Engineer: The target is a nucleotidyl transferase AbiEii/AbiGii toxin family protein from Sphingomonadales.

Target sequence: MTEVPTLAVARTFWEKVTILHALHHNGKLREGMSRHYYDVLMLDQAGITNEAMGRIDLLEQVVHNKSLMFADRSASYDTAVVGTLRLSPDGATWEKLERDYGAMSEMFMAAPPKFEALMKGLAAIEGTINGR

Starting nanobody: QVQLQESGGGLVQPGGSLRLSCAASGLTFSVALMSWYRQAPGKERELVATTLTGFPFPQYADSVKGRFTISRDNAKNTVSLQMNSLKPEDTAVYYCNLYPLGSETGENYWGQGTQVTVSS

The predicted pose of the binder on its target:
Amino acid sequence: MTEVPTLAVARTFWEKVTILHALHHNGKLREGMSRHYYDVLMLDQAGITNEAMGRIDLLEQVVHNKSLMFADRSASYDTAVVGTLRLSPDGATWEKLERDYGAMSEMFMAAPPKFEALMKGLAAIEGTINGR
Amino acid sequence: QVQLQESGGGLVQPGGSLRLSCAASGLTFSVALMSWYRQAPGKERELVATTLTGFPFPQYADSVKGRFTISRDNAKNTVSLQMNSLKPEDTAVYYCNLYPLGSETGENYWGQGTQVTVSS
């Protein structure tokens, strides 16, 4: 395997963030999707948020591509921009996400953060991304 | 078909050093976390060190900072853990883990583990 460029890592971050954004707005949570919340936290802990903020053009490309591939207005891709990104689920989705996370974390993660710690971390990342 | 094989464990005196290696085969992922975990008898498995493909800032558990160094050789698809100044509390089975981030499947891969025993 050849070394992966920083570009690919930053793009992966924005791809995951836009998944979280769509889920905030449409609540269309499928089994296993809680992993994307964990993935964003792990990428942030690895220092990727700062790198991705230097490549907002990648966010724009990801959103444009998803808008063409997924004609789903409920995902609110129009607001998937710095300043209005949403990384936390809305209240209606919270319980479903917590349940999915419990199942996924036991299967796929050793010593995963508690759900509350995951959500706090994502709120902090959201603040960073949106300039708060 | 991703397979992970750990090596380099053994018995060592306190203050000694060991180097663990994890060889990965069947890789098709461009972005992945590669990590070392450990599990002592009667304890939960804990994260020791992690590195991300293409990003030069590995992360470490507080208990091993300054003593352990994770490194990877992408050409050989290996990740290593250099363990210095070993203590009896480092005694555990050490597991290699690969977690792909660029795949929809979310597959998580573990090695079989290698025993590290630090004792006089």
């Amino acid at each position: 395997m050849t070394e992966v460029p920083t570009l690919a890592v930053a793009r992966t971050f924005w791809e995951k963030v836009t998944i979280l954004h769509a889920l905030h707005h449409n609540g269309k949570l499928r089994e296993g999707m809680s992993r994307h919340y964990y993935d964003v936290l792990m990428l942030d802990q690895a220092g990727i948020t700062n790198e991705a903020m230097g490549r907002i053009d990648l966010l724009e490309q990801v959103v444009h591509n998803k808008s063409l591939m997924f004609a789903d207005r409920s995902a609110s891709y129009d607001t998937a921009v710095v300043g209005t990104l949403r990384l936390s689920p809305d209240g209606a989705t919270w319980e479903k996400l917590e349940r999915d996370y419990g199942a996924m974390s036991e299967m796929f993660m050793a010593a995963p953060p508690k759900f509350e710690a995951l959500m706090k971390g994502l709120a902090a990342i959201e603040g960073t991304i949106n300039g708060r | 078909q991703v397979q992970l094989q750990e090596s380099g464990g053994g018995l060592v005196q306190p203050g000694g050093s060991l180097r663990l290696s994890c060889a990965a085969s069947g890789l098709t992922f461009s972005v992945a976390l590669m990590s070392w975990y450990r599990q002592a008898p009667g304890k939960e498995r804990e994260l020791v060190a992690t590195t991300l493909t293409g990003f030069p800032f590995p992360q470490y558990a507080d208990s091993v900072k300054g003593r352990f160094t994770i490194s990877r050789d992408n050409a050989k698809n290996t990740v290593s853990l250099q363990m210095n100044s070993l203590k009896p509390e480092d005694t555990a089975v050490y597991y290699c883990n690969l977690y792909p981030l660029g795949s929809e499947t979310g597959e998580n891969y573990w090695g079989q583990g290698t025993q590290v025993t630090v004792s006089s």

Analyst: All structures and outcomes here are computed predictions, untested by experiment.

Engineer: The first step is P100A in the binder's CDR3, where Pro100 only grazes target Arg35. What happens?

Analyst: Computed binding goes down, and the starting design remains the template. The variant has no reliable pose. So faint a contact explains little, though proline may help shape the loop.

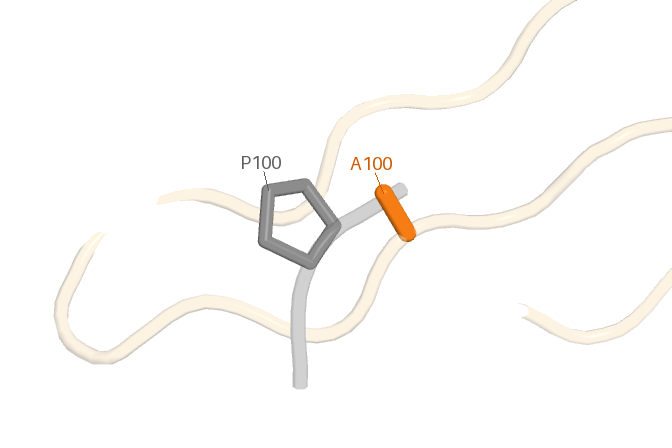
P100A, with the old side chain gray and the new one orange; target residues, blue in close-ups, are too distant to appear here. In every panel, a dashed line is a polar contact in that particular model; the description keeps to bonds found in a majority of the models.

Engineer: What about L33Y in CDR1? Leu33 just brushes target Met42.

Analyst: It is predicted to improve binding and becomes the template. Tyr33 packs against target Met42 and Met109 and hydrogen bonds to the Met42 backbone, while binder Leu52 loses target Leu43. The ring probably reaches nonpolar surface that leucine cannot.

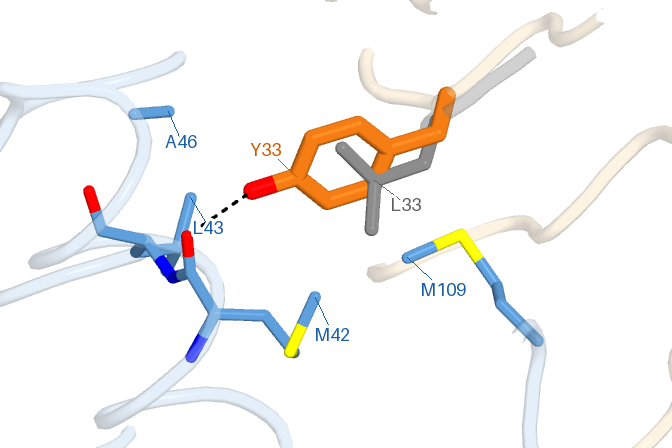
L33Y with target Met42, Leu43, Ala46 and Met109.

Engineer: And L52Y in CDR2, where Leu52 rests against target Ile48?

Analyst: Computed binding drops sharply, so Leu52 stays. No dependable pose emerges. Tyrosine may be too bulky or too polar for this hydrophobic patch.

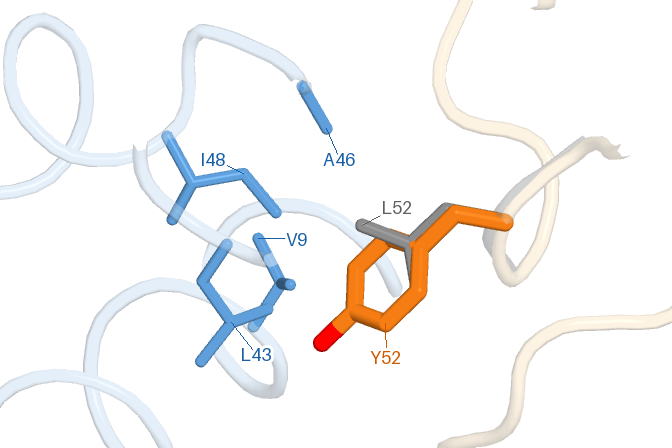
L52Y with target Val9, Leu43, Ala46 and Ile48.

Engineer: Binder Ser103 lightly touches target Arg35. What does S103N do?

Analyst: The predicted effect is negative, and Ser103 is kept. Asn103 grazes target Glu15 instead, and binder Tyr99 gains contact with target Phe108. These contacts don't explain the decline.

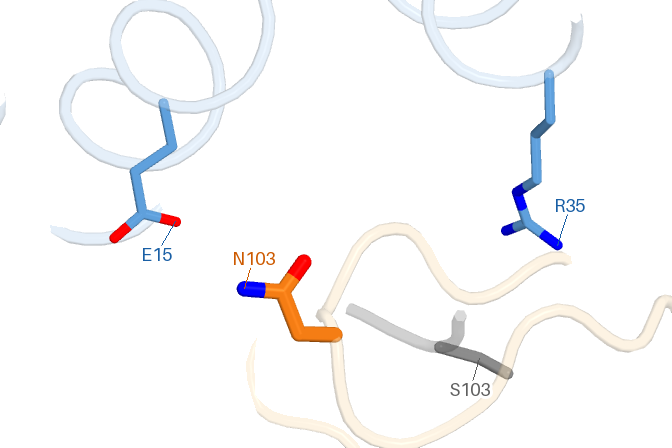
S103N with target Glu15 and Arg35.

Engineer: Next is Y33I/Y99V/G106W. Binder Tyr33 holds the two target methionines, and Gly106 skims target Arg35. Binder Tyr99 hydrogen bonds to target Arg35 and Asp39 and also lies against Tyr38 and Met109.

Analyst: The combination is predicted to destabilize the complex greatly, so the template stands. The variant cannot be placed with confidence. Losing two aromatic rings is a plausible cause, but the three effects cannot be separated.

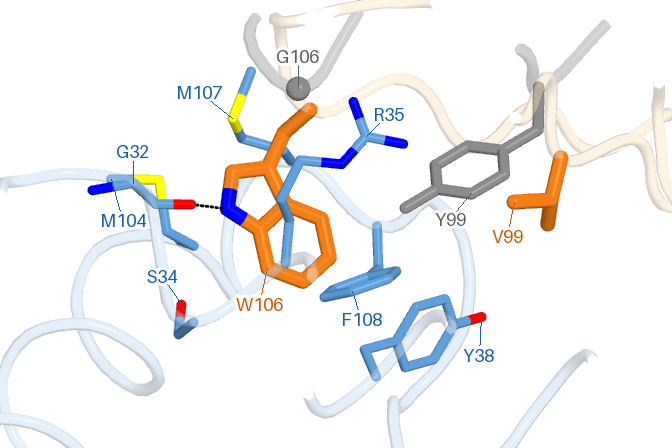
G106W and Y99V with target residues including Arg35, Tyr38, Met107 and Phe108.

Engineer: How does L101Y fare? Binder Leu101 sits against target Asp39 and Leu43, and its backbone hydrogen bonds to target Lys16.

Analyst: It is predicted to impair binding severely, and Leu101 remains. The pose is uncertain, but the space beside these target helices may be too tight for tyrosine.

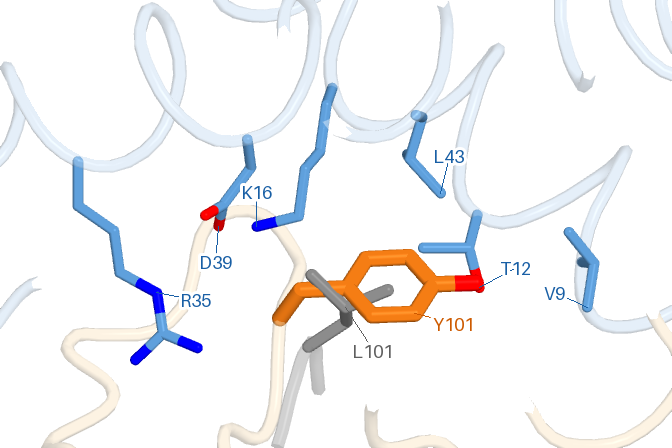
L101Y, laid onto the earlier design's pose, with target residues including Lys16, Asp39 and Leu43.

Engineer: What about P100A on the Tyr33 template, where the binder's Pro100 backbone hydrogen bonds to target Arg35?

Analyst: It is predicted to diminish binding here too, so proline stays. Ala100 keeps that bond, but neighboring Leu101 loses its backbone bond to target Lys16. This fits the idea that proline's rigid ring positions the loop.

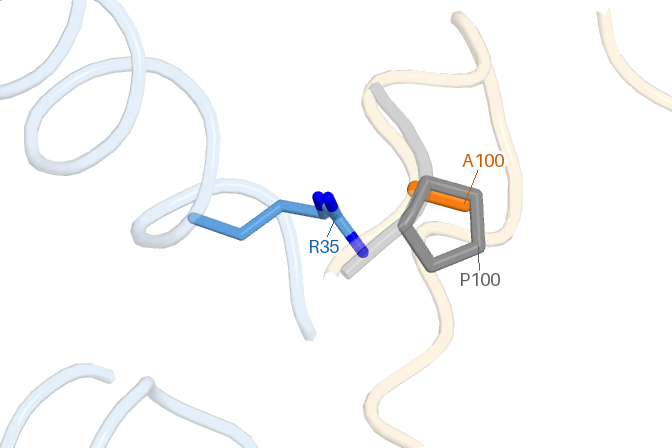
P100A with target Arg35.

Engineer: In G54L/G106R, both binder glycines start with only faint contacts, Gly54 with target Pro5 and Thr6, and Gly106 with target Arg35. What follows?

Analyst: Computed binding goes up, and both mutations enter the template. Leu54 packs against Pro5, and the Arg106 backbone hydrogen bonds to Arg35. Binder Leu52 and Phe57 gain target Ala46, and binder Tyr99 gains target Phe108. Either mutation could be responsible.

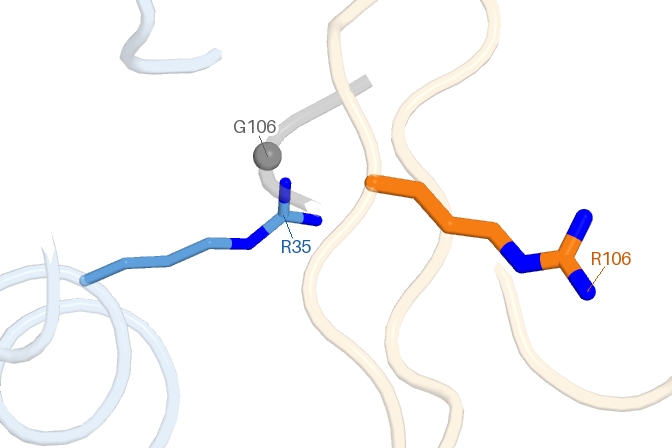
G106R with target Arg35, the old binder laid onto the new pose.

Engineer: Y33F removes the hydroxyl from binder Tyr33, which bonds to the target's Met42 backbone and contacts Met42 and Met109. What is the result?

Analyst: It is predicted to boost binding and is carried forward. Phe33 loses the hydrogen bond but keeps both methionines and adds target Leu43 and Ala46. Binder Thr105 gains target Gly32 and Arg35, while binder Leu52 lets go of Ala46. This nonpolar patch apparently suits a plain ring better.

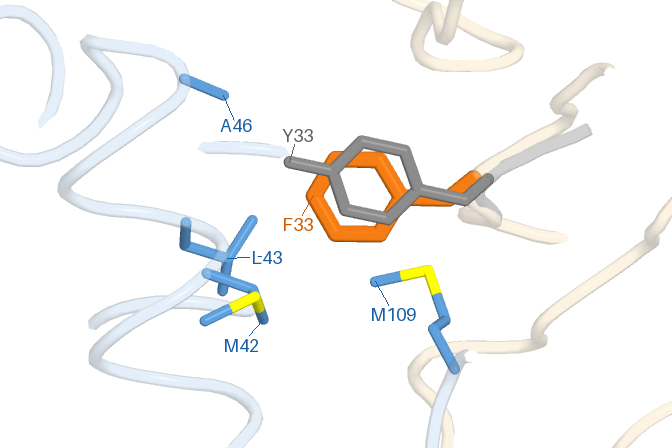
Y33F with target Met42, Leu43, Ala46 and Met109.

Engineer: Then F33L/R106G? Binder Phe33 fills that patch, and Arg106 now forms a salt bridge with target Glu31 and leans on target Met107.

Analyst: The predicted effect is strongly negative, leaving the template unchanged. There is no trustworthy pose. Removing the ring, the charge pair or both could account for it.

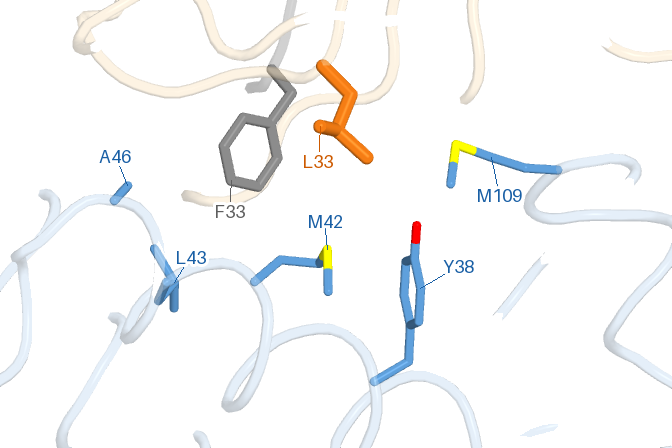
F33L with target Tyr38, Met42, Leu43, Ala46 and Met109.

Engineer: How about L52F/R106K? Binder Leu52 touches target Ile48, and Arg106 has those same contacts.

Analyst: Computed binding goes down, so neither is kept. Phe52 reaches target Val9, Leu43, Ala46 and Ile48, and Lys106 retains the salt bridge but loses Met107. Binder Phe55 shifts from target Ile48 and Glu51 to Pro5, and binder Gln59 loses a bond to the target's Gln45 backbone. The larger ring may gain contacts at its neighbors' expense, though lysine could share the blame.

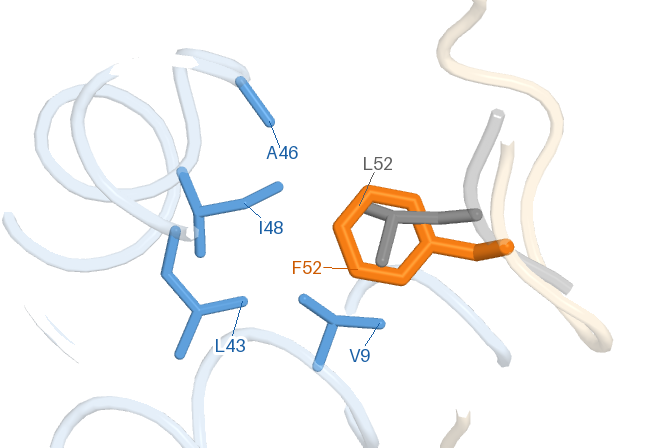
L52F with target Val9, Leu43, Ala46 and Ile48.

Engineer: L52E/N108S changes that leucine along with binder Asn108, which touches target Met107 and hydrogen bonds to the backbones of Met107 and Phe108. What happens?

Analyst: The pair is predicted to diminish binding greatly and is dropped. No convincing pose is found. A charge on a hydrophobic patch is probably costly, and serine may be too short for asparagine's bonds.

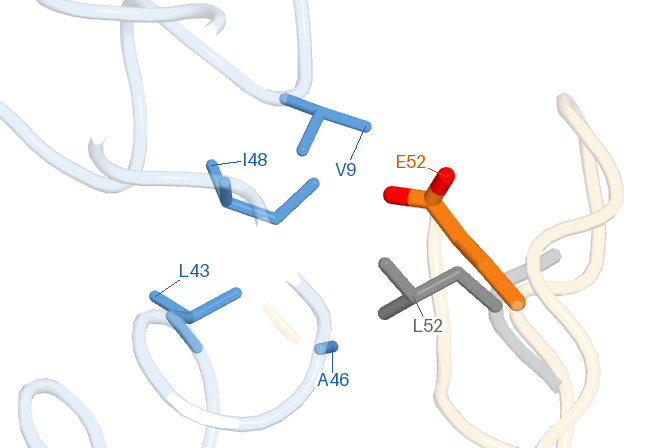
L52E, laid onto the earlier design's pose, with target Val9, Leu43, Ala46 and Ile48.

Engineer: And L54G, where binder Leu54 lies against target Pro5?

Analyst: It is predicted to stabilize the complex, giving a new template. The Gly54 backbone hydrogen bonds to target Thr6, and binder Leu52 gains target Val9. Binder Phe57 loses target Ala46, and binder Asn108 its bond to target Met107. Glycine may let CDR2 settle more comfortably, which suggests that R106 drove the earlier G54L/G106R gain.

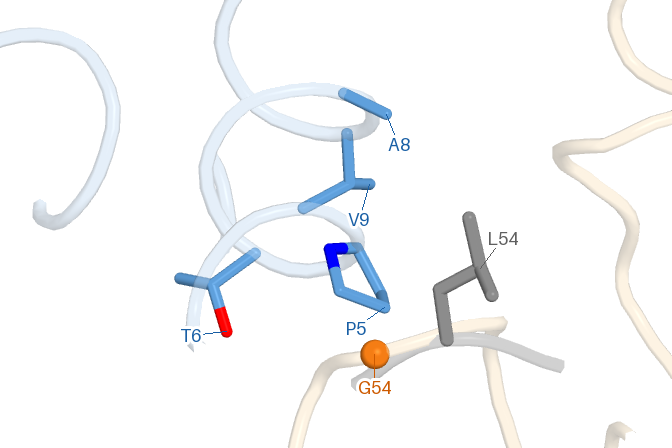
L54G with target Pro5, Thr6, Ala8 and Val9.

Engineer: What of Y99R/E107D? Binder Tyr99 bonds to target Arg35 and Asp39 and also contacts Tyr38, Phe108 and Met109. The binder's Glu107 backbone bonds to Arg35.

Analyst: Computed binding falls steeply, and the template holds. Arg99 forms a salt bridge with Asp39 and still touches Tyr38 and Phe108, but Asp107 has no stable contact. The binder's Pro100 loses its bond to Arg35 as Ser103 gains one, and Phe33 loses Met109. Binder Arg106 also comes close to Arg35. Lost packing and charge repulsion may outweigh the new salt bridge, though neither mutation is isolated.

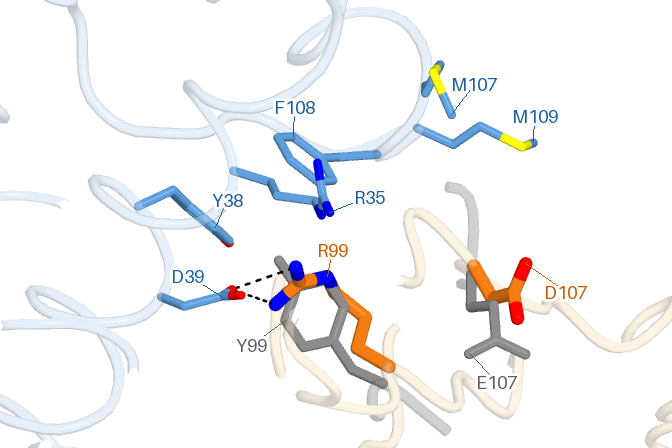
Y99R/E107D with target residues including Arg35, Tyr38, Asp39 and Phe108.

Engineer: How does F55S/P58T/E104D fare? Binder Phe55 covers target Gly47, Ile48 and Glu51. Binder Pro58 has no lasting contact, and binder Glu104 grazes target Arg35.

Analyst: The predicted effect is positive, and all three join the template. Ser55 only brushes target Ala46 and Ile48, Thr58 makes no steady contact, and Asp104 still grazes Arg35. Binder Phe57 regains Ala46, and binder Thr105 reaches target His36. Binder Asn108 trades its bond to target Phe108 for one to Met107, and binder Gly54 loses target Thr6. The loops may sit better overall, but the contacts single out no cause.

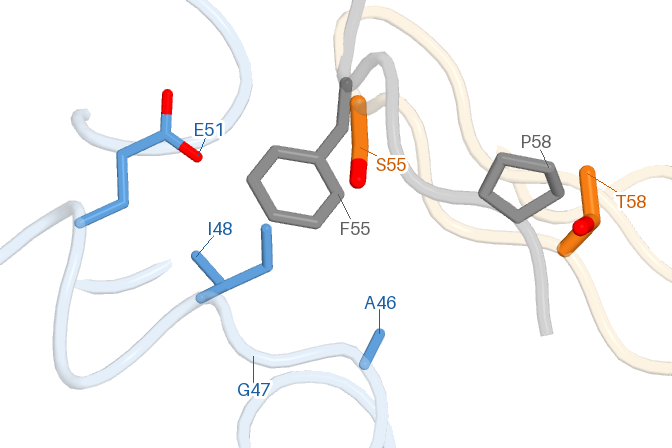
F55S and P58T with target Ala46, Gly47, Ile48 and Glu51.

Engineer: Which design is best overall?

Analyst: This template, which is L33F/F55S/P58T/E104D/G106R relative to the start. Its computed binding is far better, and its modelled interface is confident.

Final sequence: QVQLQESGGGLVQPGGSLRLSCAASGLTFSVAFMSWYRQAPGKERELVATTLTGSPFTQYADSVKGRFTISRDNAKNTVSLQMNSLKPEDTAVYYCNLYPLGSDTRENYWGQGTQVTVSS

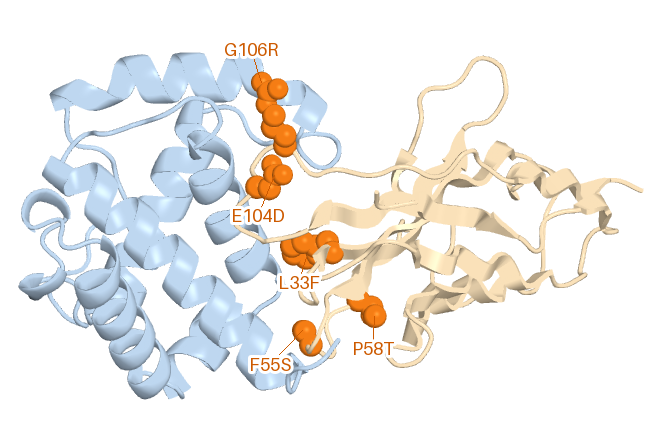
The final complex, with the target pale blue, the binder pale orange and side chains that differ from the start as orange spheres.

Engineer: So what does this target want from a binder?

Analyst: The predictions favor hydrophobic packing beside a network of hydrogen bonds. Binder position 33 prefers an aromatic ring, phenylalanine over tyrosine, against target Met42, Ala46 and Met109. Leucine suits positions 52 and 101, both touching target Leu43. Binder Tyr99 combines ring packing with bonds to target Arg35 and Asp39. Binder Val31 and Tyr37 add contacts but are never varied.

In CDR3, they favor Pro100 and a backbone that bonds to target Lys16 and Arg35, with binder Arg106 facing target Glu31 and binder Asn108 reaching the target backbone. They argue against tyrosine at 52 or 101, alanine at 100, asparagine at 103 and leucine in place of Gly54. Replacing Tyr99 or putting phenylalanine or glutamate at 52 also looks unfavorable, although that evidence comes only from combined mutations.